# Designing a nanobody against a DUF2147 domain-containing protein

The target is a DUF2147 domain-containing protein from Sphingomonadaceae.

Target sequence: MAMGRLWAALALLATAANVPVPQPEGRQPQGLWLGPHNNVAVRTGPCGDRLCGWIVWADREAQADARDGGTARLVGTELLEDYRAEGKGQWRGTVFVPDLGRRFSSQISQLSPGQLRVKGCILGGLICKSQLWTRIERLPGQS

Starting nanobody, numbered sequentially along the chain: EVQLVESGGGVVQPGGSLRLSCVASRIIVSRSVMAWYRQTPGNQRDWLATIFTDGDIKYADSVKGRFTVSRDNAKNTVYLQMNSLRPEDTALYYCRDKFWDYWGQGTLVTVSS

The predicted pose of the binder on its target:
Amino acid sequence: MAMGRLWAALALLATAANVPVPQPEGRQPQGLWLGPHNNVAVRTGPCGDRLCGWIVWADREAQADARDGGTARLVGTELLEDYRAEGKGQWRGTVFVPDLGRRFSSQISQLSPGQLRVKGCILGGLICKSQLWTRIERLPGQS
Amino acid sequence: EVQLVESGGGVVQPGGSLRLSCVASRIIVSRSVMAWYRQTPGNQRDWLATIFTDGDIKYADSVKGRFTVSRDNAKNTVYLQMNSLRPEDTALYYCRDKFWDYWGQGTLVTVSS
Repeated sequence: MAMGRLWAALALLATAANVPVPQPEGRQPQGLWLGPHNNVAVRTGPCGDRLCGWIVWADREAQADARDGGTARLVGTELLEDYRAEGKGQWRGTVFVPDLGRRFSSQISQLSPGQLRVKGCILGGLICKSQLWTRIERLPGQS
Repeated sequence: EVQLVESGGGVVQPGGSLRLSCVASRIIVSRSVMAWYRQTPGNQRDWLATIFTDGDIKYADSVKGRFTVSRDNAKNTVYLQMNSLRPEDTALYYCRDKFWDYWGQGTLVTVSS
């Protein structure tokens, strides 16, 4: 019985020691999310090796606010840009805010399978505001 | 709690000028995104202008060239200078903090014909 496979067993232990720590709850927060004012819905999904999000529904008032900020077509707009994993249940990237016509640094934290905290910051990160987004299974107004 | 108090409204003749003020408490206007709106009875509020933390300013096309926004950080105040006023500028004018979502009570501007 050869000793040659002890070498493979030690390699497996070494590779297990190098396995990245899995994130709690595991995965990018993909799906359909409703904003805190129930006026915008965002689909999140992969964009390369990053997380992105696109507006798939908005009410009349949200569309008007977006036009005031310079966004003529709100549905289809990329709201969440190029978020990368930043530890357990957290992603960092850029949020576009259509009614301001501006991009801000942002962090997403997954609080539960059904809730995201989306944080956006101004003044280079000195002042921040958080919003709670809720997972939905269907767009508003569908029957 | 945050308060935004508009002042400087009044009655003015067509072609005249008026300067509105918005004094803020419990926020710092230079560290937020401040905006001016107006509303006539029975209509939605109209966005007029926004001043950003870096001092960049955006105007609605309807007021570009006639209205100017400025900010006095020492007085924690945002201004709306309105020139070449027209009867259709008659409205209740509001200051808003767009980052924290606070509204003022409004100040009435009447442009008499």

None of these binders has been made or tested, so all structures and binding effects are predictions.

## The CDR3 and CDR1 loops

Does mutating the binder's phenylalanine 99 to tryptophan and aspartate 101 to glycine help or hurt predicted binding? It helps, and this candidate becomes the parent sequence. Trp99 keeps the contacts with the target's Ile122 and Lys129, including a backbone hydrogen bond to the latter, and trades Ile127 and Cys128 for Phe104, Gly120 and Cys121. The larger ring may fill this patch better, though the mutation at 101, which makes no steady contact, could also contribute.

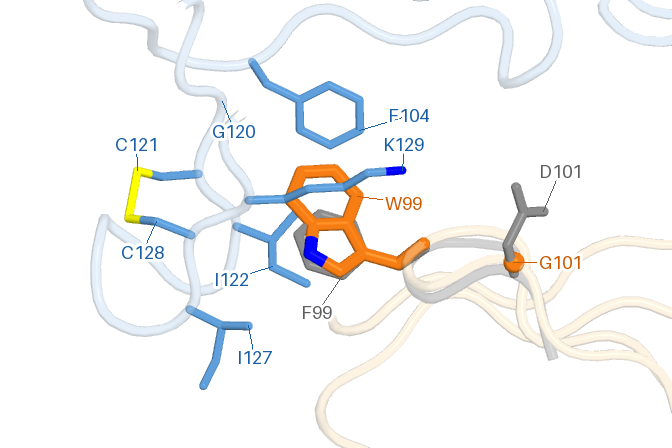
Phenylalanine 99 to tryptophan and aspartate 101 to glycine near the target's Phe104, Ile122 and Lys129, with old side chains gray, new ones orange and target residues blue. The close-ups each come from a single predicted structure, whose polar contacts are dashed; the text follows the consensus of the predictions, so the two can differ.

Is complex formation favoured or disfavoured by arginine 31 to lysine with valine 33 to phenylalanine? It is strongly favoured in the prediction, and both mutations join the parent sequence. In CDR1, Val33 only grazes the target's Leu100, whereas Phe33 rests against Leu100, Phe104 and Ile122. Lys31 keeps the target's Leu123 and adds Ile127, while Trp99 loses Cys121. Fuller hydrophobic packing is a plausible explanation, but the mutations are not tested separately.

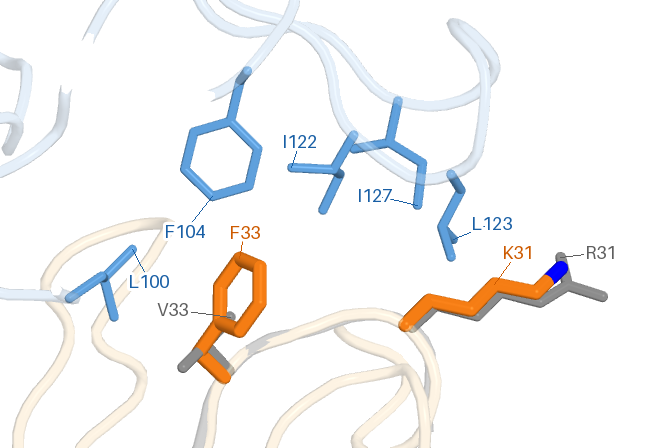
Arginine 31 to lysine and valine 33 to phenylalanine by the target's Leu100, Phe104 and Leu123, with the old binder overlaid on the new pose.

Is lysine 31 to tryptophan, together with lysine 98 to glutamate, harmful or helpful? It is predicted to be very harmful, leaving no reliable binding arrangement. In the parent sequence, Lys31 touches the target's Leu123 and Ile127, while Lys98 lies against its Leu100 and hydrogen-bonds to its Asp99 backbone. Glutamate cannot donate that bond and may be repelled by the aspartate; tryptophan could also be too bulky.

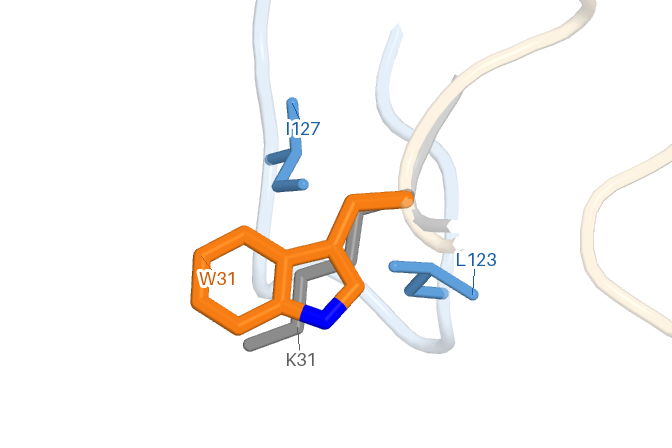
Lysine 31 to tryptophan, overlaid on the parent pose beside the target's Leu123 and Ile127.

Does arginine 96 to lysine weaken the binder's hold? No, the predicted hold is about the same, and the parent sequence stays. Neither side chain touches the target steadily, and the positive charge is preserved.

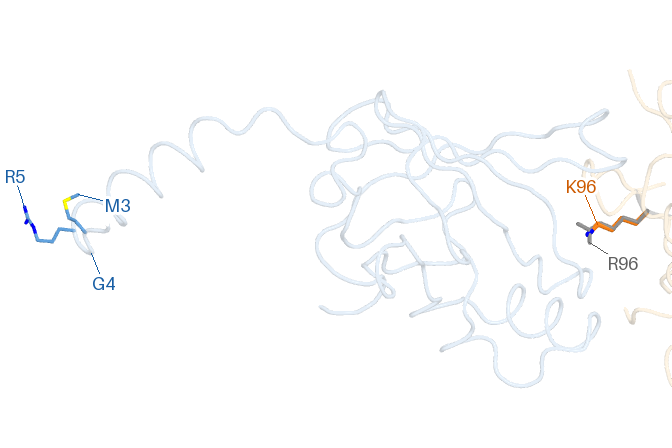
Arginine 96 to lysine, with the target's Met3, Gly4 and Arg5.

Can you tell whether arginine 96 to methionine with lysine 98 to glutamate improves or worsens binding? Predicted binding is far worse, and the complex cannot be modelled with confidence. Arg96 has no steady contact to lose, so suspicion falls again on removing Lys98 from the target's Asp99 and Leu100, although an indirect effect of methionine remains possible.

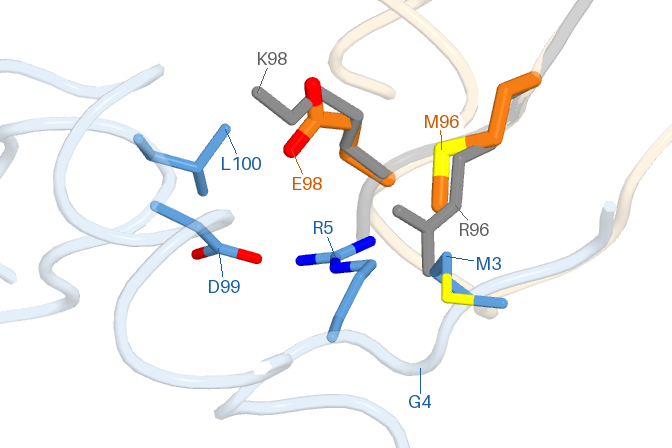
Arginine 96 to methionine and lysine 98 to glutamate, overlaid on the parent pose with the target's Arg5, Asp99 and Leu100.

## Position 52 in CDR2 and the CDR3 loop

Does phenylalanine 52 to aspartate with arginine 96 to glycine help or hurt? It hurts predicted binding badly. Phe52 packs against the target's Leu100 and Arg102; Asp52 gives up that packing for a salt bridge to Arg102. The binder shifts, its Asp56 loses a bridge to the same arginine, and its Arg45 pairs with the target's Glu61. The new charge pairs apparently cannot offset the combined losses.

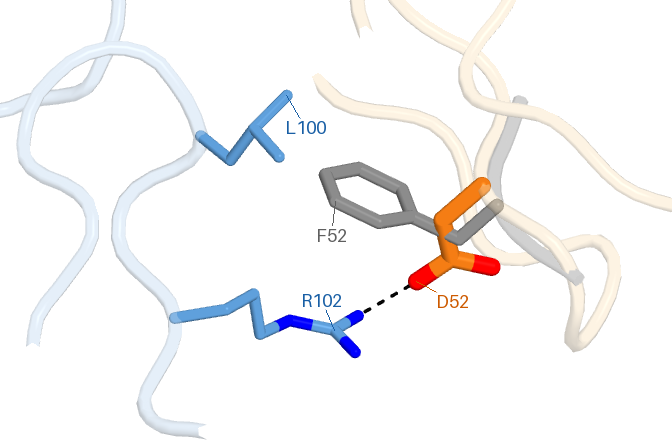
Phenylalanine 52 to aspartate beside the target's Leu100 and Arg102.

Is the complex favoured or disfavoured by phenylalanine 52 to arginine with lysine 98 to glycine? It is heavily disfavoured in the prediction, with no dependable placement. Both original side chains touch the target's Leu100. Glycine also removes the bond to the target's Asp99, and arginine may be repelled by its Arg102.

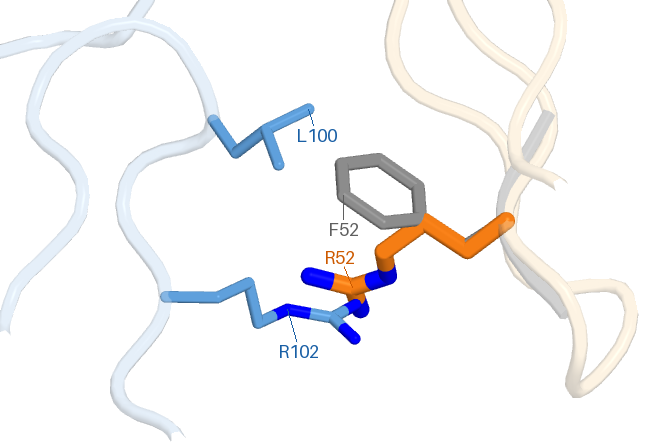
Phenylalanine 52 to arginine, overlaid on the parent pose beside the target's Leu100 and Arg102.

Is phenylalanine 52 to proline harmful or helpful? It is predicted to be harmful. Proline leaves the target's Leu100 and only brushes Arg102, which also loses its bridge to the binder's Asp56. The binder's Phe33 and Asp54 gain contacts with Arg102, and Trp99 reaches Leu100, but these seem not to replace the aromatic ring.

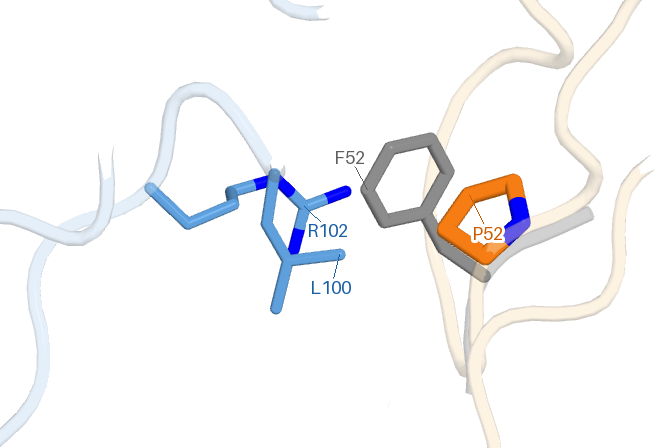
Phenylalanine 52 to proline beside the target's Leu100 and Arg102.

Does lysine 98 to alanine with glycine 101 to tryptophan loosen the hold? Yes, the predicted hold is far weaker, and no trustworthy arrangement emerges. Alanine lacks lysine's reach toward the target's Asp99 and Leu100, while tryptophan adds bulk where there is no steady contact. Every candidate lacking Lys98 fares this way, suggesting that it matters, though each carries a second mutation.

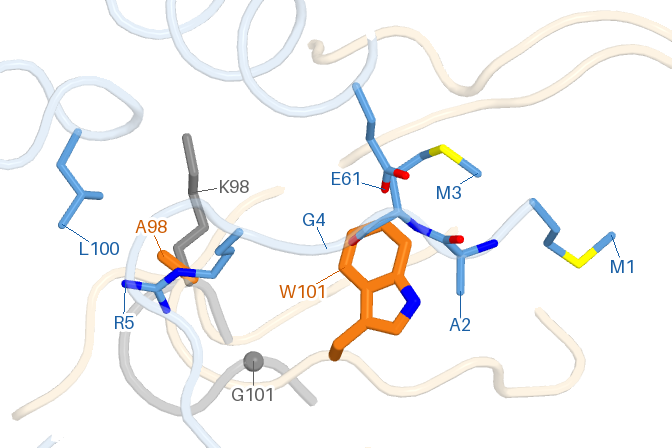
Lysine 98 to alanine and glycine 101 to tryptophan, overlaid on the parent pose with the target's Arg5, Glu61 and Leu100.

Does arginine 96 to glutamine improve or worsen binding? It worsens predicted binding. Neither residue contacts the target steadily, yet the binder's Lys98 loses its hydrogen bond to the target's Asp99. Since lysine is tolerated at 96, a positive charge here may help position CDR3.

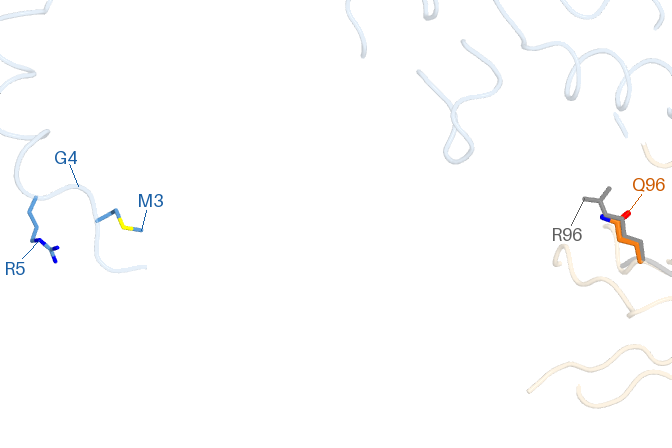
Arginine 96 to glutamine, with the target's Met3, Gly4 and Arg5.

Does phenylalanine 52 to tyrosine help or hurt? It helps predicted binding, and the parent sequence takes on Tyr52. The ring still lies against the target's Leu100 and Arg102, and the residue now hydrogen-bonds to the Leu100 backbone. The added hydroxyl probably supplies this bond at no cost in packing.

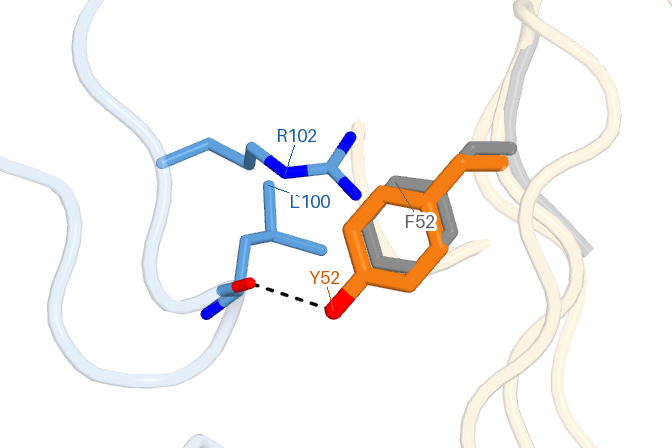
Phenylalanine 52 to tyrosine beside the target's Leu100 and Arg102.

## The aromatic contacts and their CDR2 neighbours

Is complex formation favoured or disfavoured by phenylalanine 33 to arginine with aspartate 54 to phenylalanine? The prediction strongly disfavours it and finds no convincing fit. Phe33's hydrophobic contacts with the target's Leu100, Phe104 and Ile122 are a poor setting for a charge, and phenylalanine cannot reproduce Asp54's salt bridge to the target's Arg102. Either mismatch could be responsible.

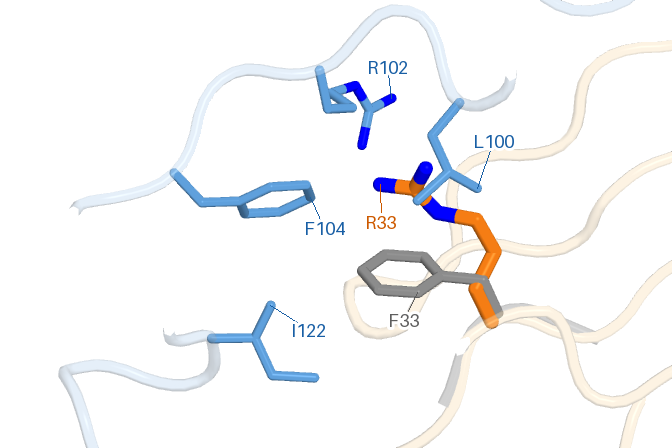
Phenylalanine 33 to arginine, overlaid on the parent pose by the target's Leu100, Phe104 and Ile122.

Is aspartate 54 to leucine with lysine 58 to arginine harmful or helpful? It is harmful in the prediction. Lys58 sits near the target's like-charged Arg102, whereas Arg58 hydrogen-bonds to the target's Asp68 backbone and touches Gly69. Leu54, however, makes no steady contact, and the lost salt bridge to Arg102 may outweigh those additions.

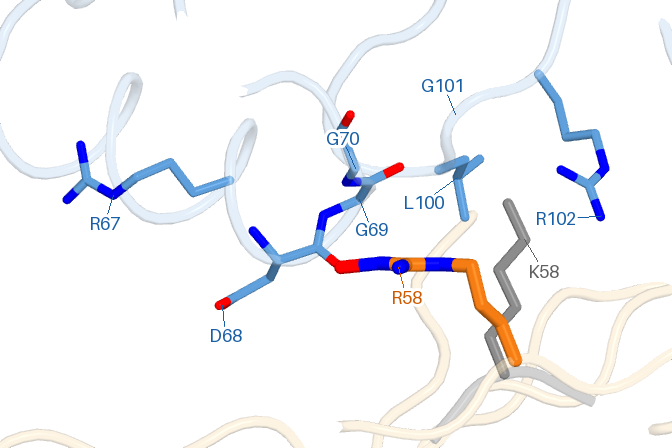
Lysine 58 to arginine near the target's Asp68, Gly69 and Arg102.

Does threonine 53 to leucine with tryptophan 99 to tyrosine reduce the hold? Yes, the predicted hold drops sharply. Leu53 keeps the target's Leu123 and adds Ile122. Tyr99 gains hydrogen bonds to the target's backbone at Gly120, Ile127 and Lys129, but no longer packs against Phe104 or Gly120. Tryptophan's broad surface may be worth more than those bonds, although leucine could share the blame.

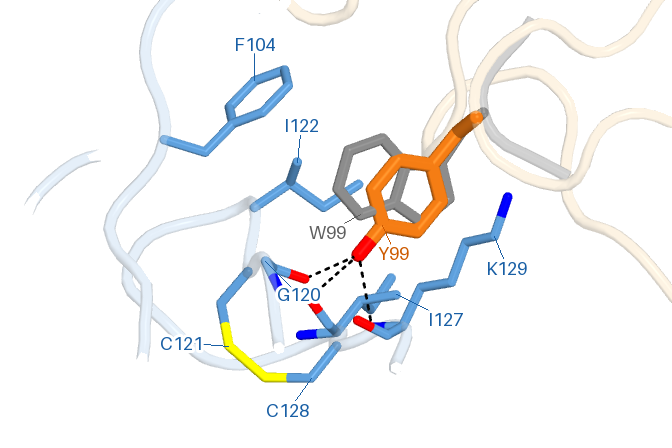
Tryptophan 99 to tyrosine among the target's Phe104, Gly120, Ile127 and Lys129.

Can you tell whether phenylalanine 33 to methionine with tyrosine 52 to valine improves or worsens binding? It greatly worsens predicted binding, leaving the binder's placement uncertain. Both rings around the target's Leu100 disappear, along with tyrosine's hydrogen bond to it. Being hydrophobic is apparently not enough for this pair.

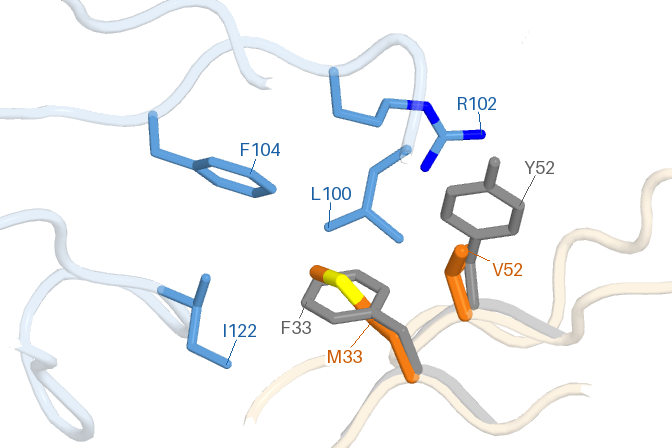
Phenylalanine 33 to methionine and tyrosine 52 to valine, overlaid on the parent pose by the target's Leu100, Arg102 and Phe104.

Does lysine 58 to leucine help or hurt? It hurts predicted binding. Leucine removes a positive charge near the target's Arg102 and makes only glancing contact with its Asp68 and Gly69. Relieving repulsion ought to help, so the contacts do not explain this result.

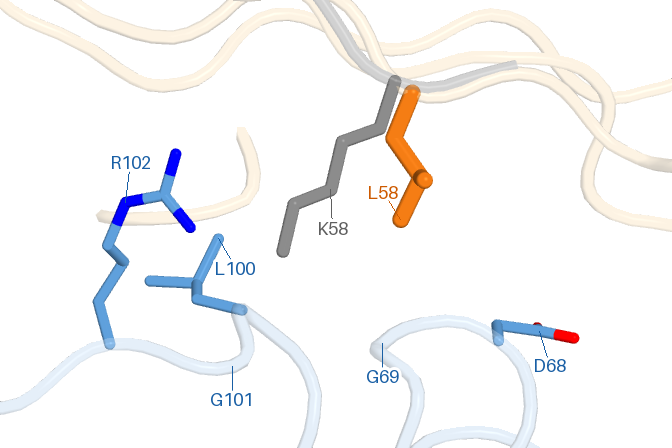
Lysine 58 to leucine near the target's Asp68, Gly69 and Arg102.

Is the complex favoured or disfavoured by tyrosine 52 to arginine? It is predicted to be strongly disfavoured. Arg52 keeps a hydrogen bond to the target's Leu100 backbone but stops packing against that leucine, and brings positive charge against the target's Arg102. The binder's Trp99 reaches Leu100 and its Lys58 is no longer near Arg102, but neither shift appears to compensate.

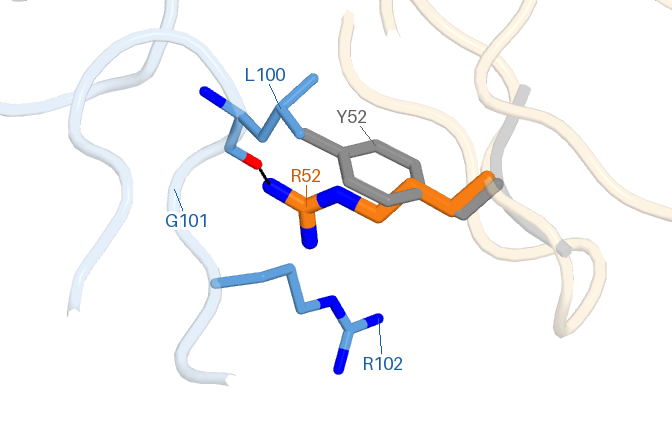
Tyrosine 52 to arginine beside the target's Leu100, Gly101 and Arg102.

Is phenylalanine 33 to tyrosine with tryptophan 99 to tyrosine harmful or helpful? It is very harmful in the prediction. Tyr33 keeps the contacts with the target's Leu100, Phe104 and Ile122, while Tyr99 again trades packing on Phe104 and Gly120 for hydrogen bonds to the target's backbone. The repetition points toward the loss of tryptophan, though a hydroxyl at 33 may also be costly.

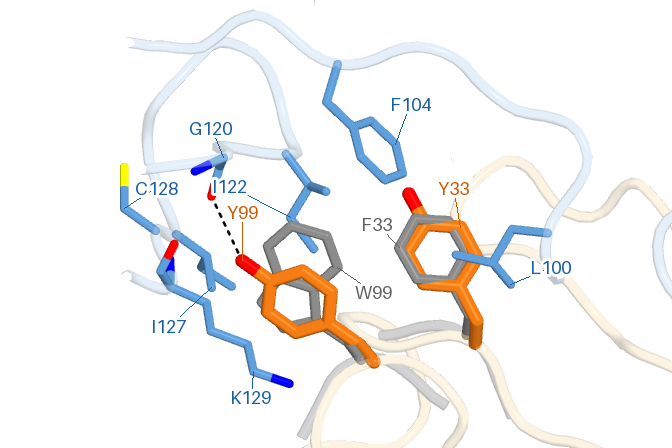
Phenylalanine 33 to tyrosine and tryptophan 99 to tyrosine by the target's Leu100, Phe104, Ile122 and Lys129.

## What the target wants from a binder

The best design carries Lys31, Phe33, Tyr52, Trp99 and Gly101. It is predicted to bind far better than the starting nanobody, through a confidently modelled interface.

Its sequence is: EVQLVESGGGVVQPGGSLRLSCVASRIIVSKSFMAWYRQTPGNQRDWLATIYTDGDIKYADSVKGRFTVSRDNAKNTVYLQMNSLRPEDTALYYCRDKWWGYWGQGTLVTVSS

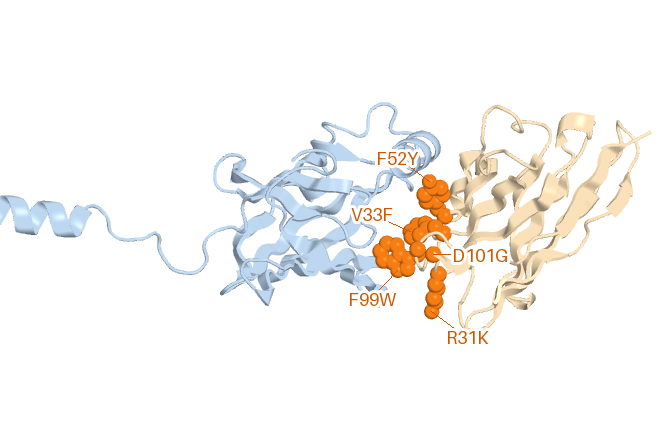
The final complex, with the target pale blue, the binder pale orange and side chains that differ from the start as orange spheres.

The predictions favour three aromatic binder residues over the target's Leu100, Phe104 and Ile122 patch: phenylalanine at 33, tryptophan at 99 and, at 52, a tyrosine that both packs and hydrogen-bonds. Around them, the binder's Lys31, Thr53 and Trp100 cover the target's Leu123, Ile127 and Lys129, and framework Trp47 touches its Asp68.

They also favour keeping the binder's aspartates at 54 and 56 for the target's Arg102, lysine at 98 for its Asp99 backbone, lysine over leucine at 58, and a positive residue at 96. They argue against proline or a charge at 52, and against giving up aromatic packing for extra polar bonds. The preferences at 52, 58 and 96 rest on single mutations; the others are inferred from paired mutations or contacts alone.